User: Which surface of the target, a DUF2190 family protein from Actinomycetes, does my minibinder cover?

Target: MSVIIQGEQFRSLLFGRGPISKATGTLAATTVPLFTVAGGRVAITSLVGVVTTSITVANSYKLQINPTAGDTSDLVAATDIGTTDTTAGTVLGFDGAPASSIVKGAGGLARPLFLPVGQIEHVSAGTDGAITWYLTYVPYDDGATVAAA

Starting binder: SDPNYVVLLSPRLATLFFRGFLALVAREGNDYFSARDLREARRIVREAERTGEPLRISYRFLRKIVRWLLVRDDRPPFQEFMRQIRAQLDAEQ

The predicted pose of the binder on its target:
Amino acid sequence: MSVIIQGEQFRSLLFGRGPISKATGTLAATTVPLFTVAGGRVAITSLVGVVTTSITVANSYKLQINPTAGDTSDLVAATDIGTTDTTAGTVLGFDGAPASSIVKGAGGLARPLFLPVGQIEHVSAGTDGAITWYLTYVPYDDGATVAAA
Amino acid sequence: SDPNYVVLLSPRLATLFFRGFLALVAREGNDYFSARDLREARRIVREAERTGEPLRISYRFLRKIVRWLLVRDDRPPFQEFMRQIRAQLDAEQ
């Protein structure tokens, strides 16, 4: 017996499932899980942030992958997103993939991020503002998923 | 994880996707797809052109092709292929 999948599901097969979103709430000077990769490896096909409450204090901010097995590593190097205010509504993207920095106003992943089972985390040095992160992904291993942490 | 899923593709989308796939395999060299895989891709193109009807394509076969494409998404011919497929999908909305 076959289950028929419509052409819209073909779009998601090629270009990603989601978007999956995670709101940070008010930023705190700590490391916070944003998304959980489970079941196997994934390719993150897009990853963008939208500032939902303005960031007005200095904030050396980064994203990292903390795998279940292996060492934590940066997805983007720490970038100051608050010394010059980042107003609510600003889109946060990346300069390349793997990204060297966070960029304001435009951008996204230039190529998929291949990630293992584990957690996508942010590290915030600042204590004001808020961001909602959005991603899309394609499972690389059968059964792999991404969900908000 | 053992569903008999099929994906229903329009004849234009099936033709564009599988002709492009075969062209990329020919250019890249084939160390991943079996002879059966390539025969199936060619069969799909012929059926789409001959019948003009929507095609039922194995989800597992599409997944195999997608995994191959994902690791090559930084190469210009693959980027152009994916752009064309997205454009066709957008046109069919």

Model: It covers the target's N-terminal stretch, a helix bearing Phe10, Arg11, Leu13, Leu14 and Phe15, and patches around Arg111 and Tyr140. The structures and binding effects described here, however plausible, are computed rather than measured.

User: Does Arg67→Lys make the binder stick better?

Model: Yes, predicted binding improves, and Lys67 is kept. In the binder's third helix, arginine hydrogen-bonds to the backbone of target Tyr140, whereas lysine rests against that residue. The slimmer side chain may fit better there.

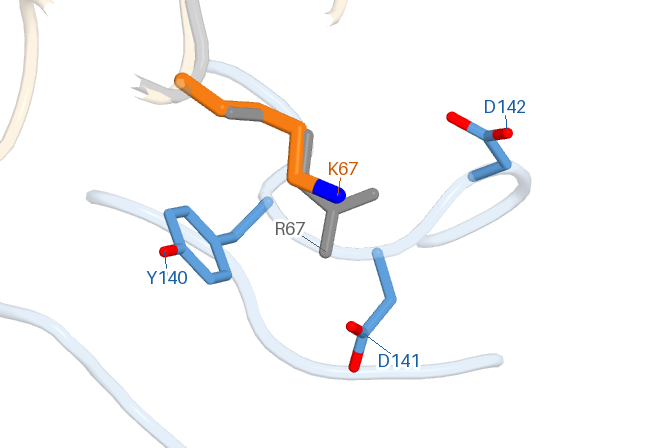
Arg67→Lys near target Tyr140 and Asp142, with the old side chain gray, the new one orange and target residues blue. Dashes in these pictures mark polar contacts in a single prediction; a bond that most other predictions lack is treated as absent in the text.

User: In what direction, if any, would Leu8→Met, Arg63→Trp and Asp90→Glu move binding?

Model: Sharply downward, by prediction, with no reliable bound arrangement. Beforehand, binder Leu8 pairs with the backbone of target Ile5, while Arg63 and Asp90 form salt bridges with target Asp142 and Arg11, respectively. Bulky, neutral tryptophan cannot keep such a bridge, though its share of the loss is unknown.

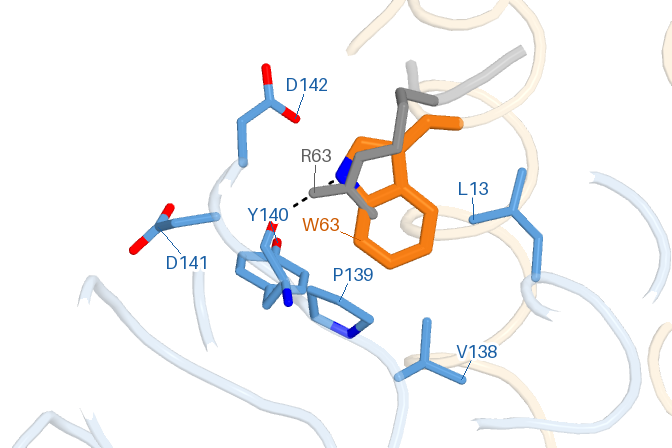
Arg63→Trp near target Leu13, Pro139 and Asp142.

User: Are Val6→Leu, Val66→Tyr and Ile85→Met likely to be harmful?

Model: Yes, they are predicted to be very harmful, leaving the binder's placement uncertain. Its Val6 normally pairs with the target's N-terminal stretch, Val66 sits against target Leu13 and Leu14, and Ile85 grazes the same helix. Longer side chains may crowd these sites.

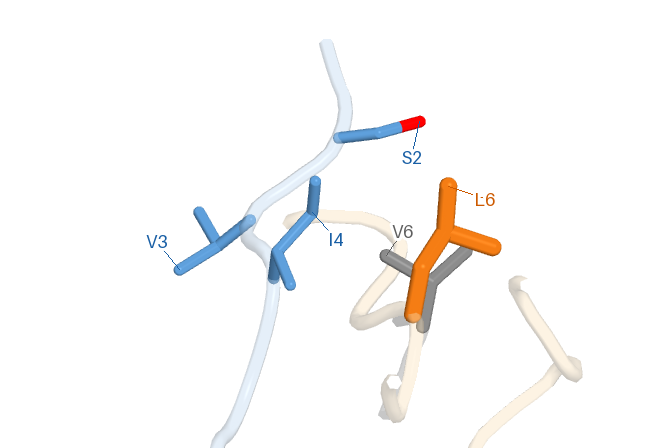
Val6→Leu near target Ser2, Val3 and Ile4.

User: Do Tyr59→Glu, Asp73→Ala and Leu89→Ile strengthen binding?

Model: Yes, computed binding improves, making this the best design so far. Binder Glu59 keeps target Leu13 but loses Ile5. In a loop, Ala73 stays on target Pro112 but gives up a salt bridge to Arg111. In the fourth helix, Ile89 keeps target Phe10 and Arg11 but loses Phe15. These losses do not explain the gain.

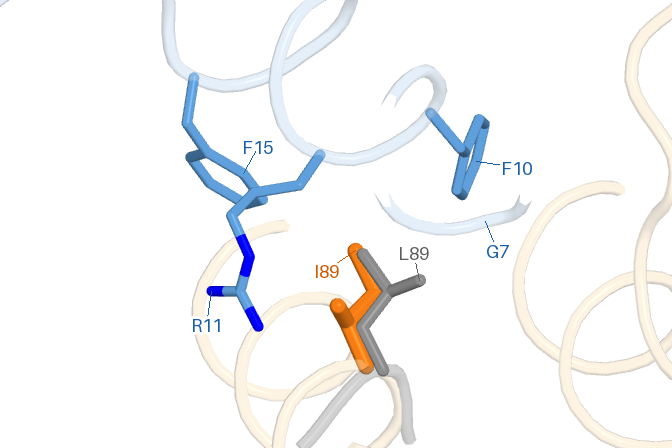
Leu89→Ile near target Phe10, Arg11 and Phe15.

User: Which way would Val6→Pro, Val45→Ile and Arg63→Met take that design?

Model: Downward in predicted binding, and the binder shifts. Proline, lacking an amide hydrogen, loses Val6's backbone bonds to target Val3 and Ile5. Met63 still touches target Leu13 but loses arginine's links to Pro139 and Asp142. Binder position 45 has no lasting contact either way.

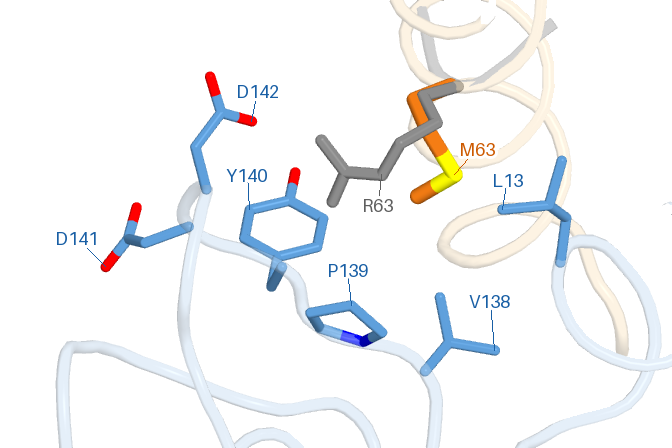
Arg63→Met near target Leu13, Pro139 and Asp142.

User: Would Tyr5→Glu, Glu59→Tyr and Ile89→Leu hurt?

Model: No, they are expected to help, and all are carried forward alongside Lys67 and Ala73. The restored Leu89 regains target Phe15, Tyr59 touches target Leu13 as glutamate does, and Glu5 gives up tyrosine's packing on target Val3 and Ile5. Elsewhere, binder Arg63 regains a hydrogen bond to target Tyr140, and Leu70 reaches target Ala43. Better seating of the helices may be responsible, but no single replacement can take the credit.

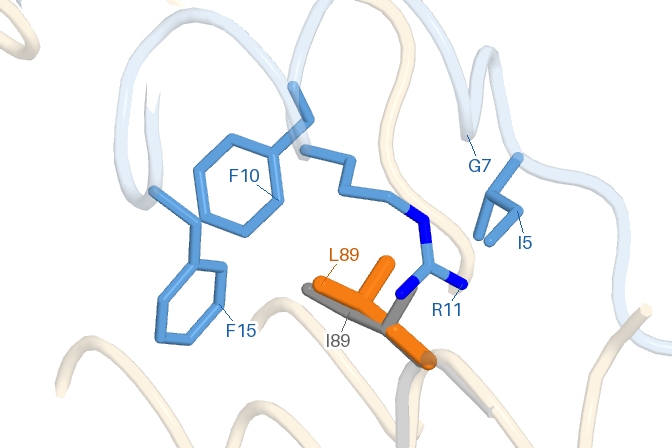
Ile89→Leu near target Phe10, Arg11 and Phe15.

User: Does Arg63→Met alone give a better grip?

Model: No, modelled binding worsens. From the third helix, arginine touches target Leu13, hydrogen-bonds to the backbones of Pro139 and Tyr140, and pairs with Asp142. Methionine keeps only the Leu13 contact, and binder Val7, Phe17 and Leu62 each lose some packing. Arginine's polar tip therefore seems to steady the wider interface.

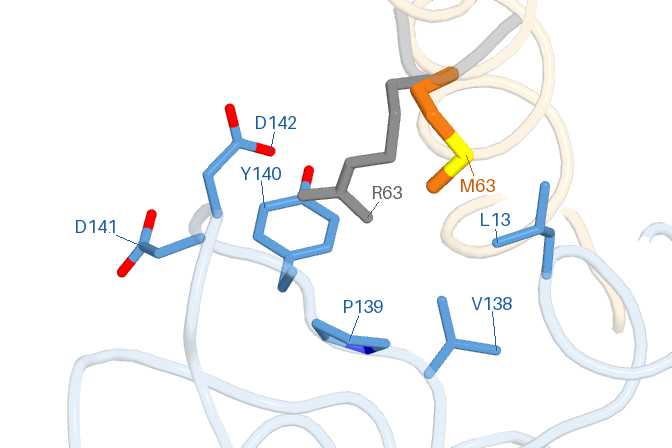
Arg63→Met near target Pro139, Tyr140 and Asp142.

User: Where would Leu8→Ala, Tyr59→Asp and Met82→Leu send binding?

Model: Downward, according to the prediction. Binder Ala8 touches target Gln6 without leucine's backbone hydrogen bond, and short, charged Asp59 only brushes target Leu13. Leu82 preserves methionine's contacts with target Leu14 and Phe15. Binder Arg63 also loses its bonds to the target backbone, so the damage may be spread out.

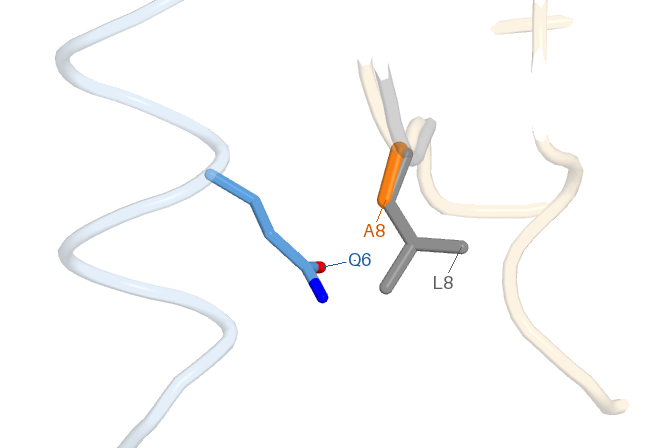
Leu8→Ala near target Gln6.

User: Is harm likely from Leu8→Tyr, Leu69→Pro and Leu70→Glu?

Model: Yes, severe harm is predicted, and no dependable complex emerges. In the best design so far, Leu8 bonds to target Gln6's backbone, Leu69 skims target Leu14, and Leu70 nestles against target Ala43, Phe114 and Val138. Proline could disrupt the third helix, while glutamate would bring charge to a greasy patch.

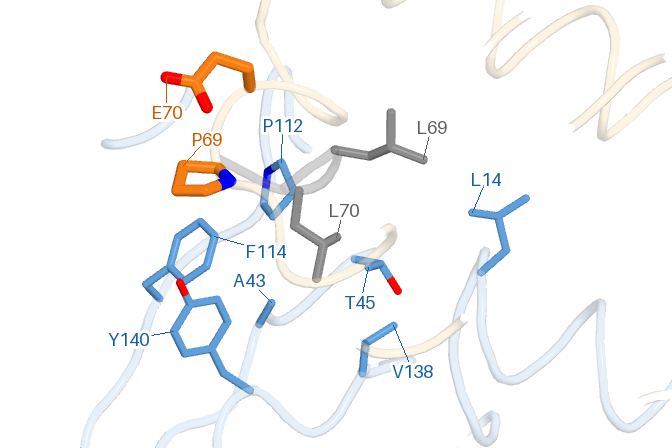
Leu70→Glu and Leu69→Pro, overlaid on the earlier design's pose, near target Leu14, Ala43, Phe114 and Val138.

User: Would the binder hold better with Val7→His, Ser10→Leu and Arg63→Met?

Model: No, predicted binding is far worse. In the first strand, His7 trades valine's contact with target Phe10 for Ile5, while Leu10 gains a contact with target Gln6. Met63 again lacks arginine's polar links, and binder Leu70 and Asp74 lose contacts too. The drop exceeds that for Met63 alone, suggesting that one or both other replacements add to it.

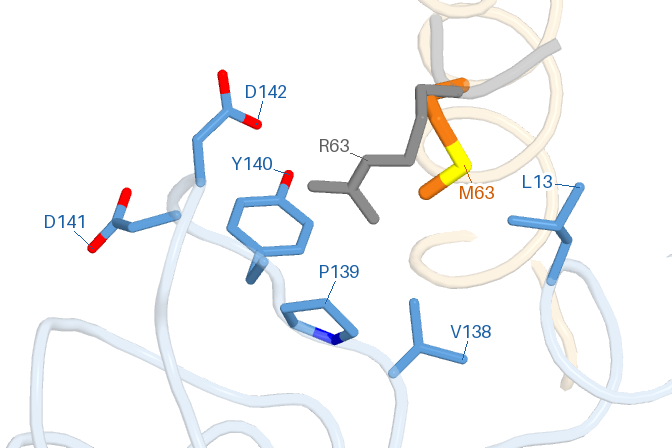
Arg63→Met near target Leu13, Tyr140 and Asp142.

User: How would binding move with Leu9→Glu, Leu13→Asp and Arg63→Lys?

Model: Steeply downward, as modelled. Both binder leucines lie against target Phe10. Glu9 turns to the target's N-terminal stretch, while Asp13 stays beside the ring, probably a poor place for a charge. Lys63 is positive like arginine, yet retains only the hydrogen bond to target Pro139.

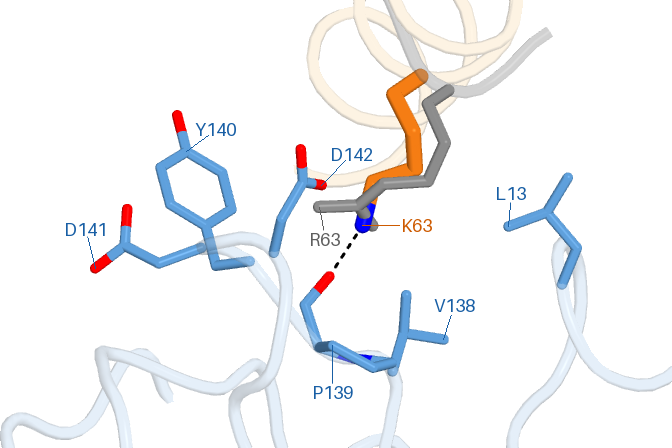
Arg63→Lys near target Pro139, Tyr140 and Asp142.

User: Are Gly52→Ser, Arg63→Met and Met82→Phe likely to do damage?

Model: Yes, weaker binding is expected. Binder loop position 52 has no stable target contact before or after, and Phe82 covers target Leu14 and Phe15 as methionine does. Met63 makes only glancing contacts in place of arginine's network, which could be enough to explain the decline.

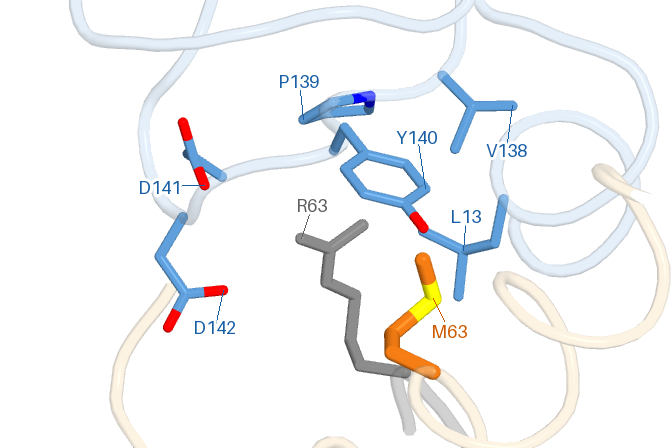
Arg63→Met near target Leu13, Val138 and Pro139.

User: Does combining Arg63→Met, Met82→Leu and Leu89→Ile improve binding?

Model: No, computed binding is much worse. Binder Met63 loses the polar links, Leu82 keeps target Leu14 and Phe15, and Ile89 exchanges target Phe15 for Gly7. Ile89 also appears in an earlier improved design, so any cost it carries may depend on the accompanying replacements.

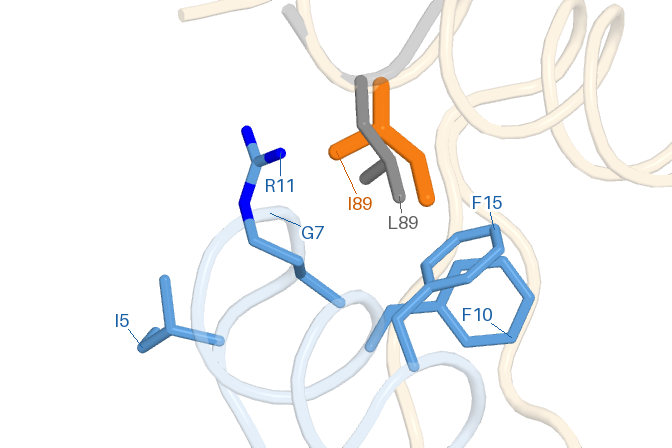
Leu89→Ile near target Gly7, Phe10 and Phe15.

User: In what direction would Val66→Ile, Leu70→Lys and Gln93→Gly push binding?

Model: Far downward in the prediction, which cannot place the binder with confidence. Ile66 adds bulk where valine meets target Leu13 and Leu14, and Lys70 puts charge where leucine meets the hydrophobic patch around target Phe114. Either seems a likelier cause than losing terminal Gln93, which hardly reaches target Arg11.

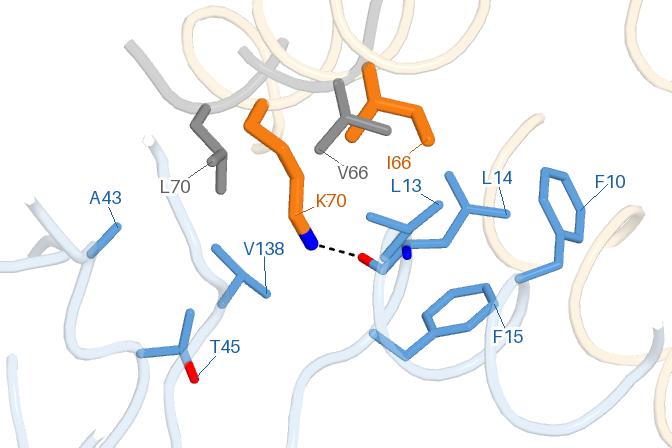
Leu70→Lys and Val66→Ile near target Leu13, Leu14, Ala43 and Val138.

User: Would Ser10→Met, Arg12→Phe and Leu89→Tyr be harmful?

Model: Yes, a large loss is predicted. Binder positions 10 and 12 make little or no target contact before or after. Tyr89 keeps target Arg11 and Phe15 but loses Phe10, as do binder Val7 and Leu9. Weaker packing around that ring may underlie the result.

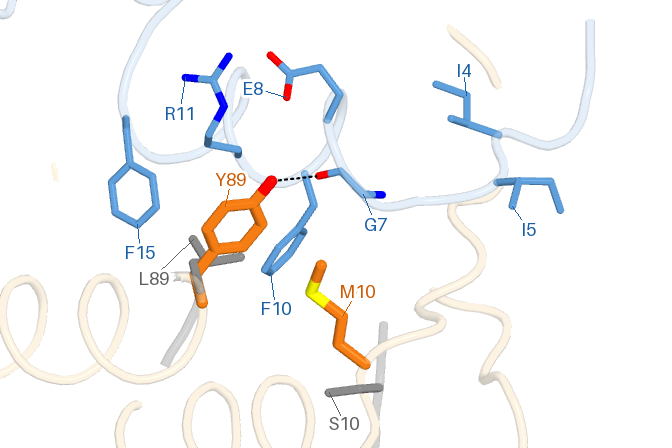
Leu89→Tyr and Ser10→Met near target Gly7, Phe10, Arg11 and Phe15.

User: Which design is best overall?

Model: The one differing from the start by Tyr5→Glu, Arg67→Lys and Asp73→Ala. Its predicted binding is far better than the starting binder's, and its interface is modelled with confidence.

Sequence: SDPNEVVLLSPRLATLFFRGFLALVAREGNDYFSARDLREARRIVREAERTGEPLRISYRFLRKIVKWLLVRADRPPFQEFMRQIRAQLDAEQ

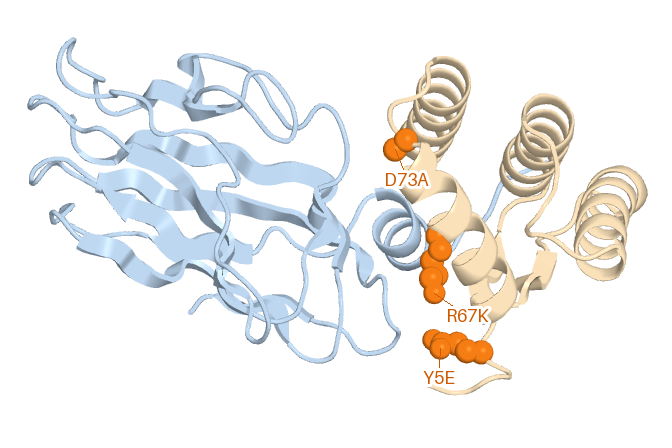
The whole final complex, with the target pale blue, the binder pale orange and side chains that differ from the start as orange spheres.

User: What does this target want from a binder?

Model: The predictions favor hydrophobic cover for the target's helix: binder Val7, Leu9, Leu13 and Phe17 around target Phe10, and binder Tyr59, Leu62, Val66, Met82 and Leu89 across target Leu13, Leu14 and Phe15. Binder Leu70 suits the nonpolar patch around target Phe114.

Among polar contacts, the clearest preference is arginine at binder position 63, joining the target's Asp142 and nearby backbone. Lysine is favored over arginine at 67. The best design also keeps backbone pairing at binder Leu8 and salt bridges from Asp74 and Asp90 to target Arg111 and Arg11, respectively.

The predictions argue against replacing Arg63. Less certainly, since these changes come only in combination, they disfavor charge at binder positions 9, 13 and 70, proline in the first strand or third helix, and extra bulk at 66 or 89.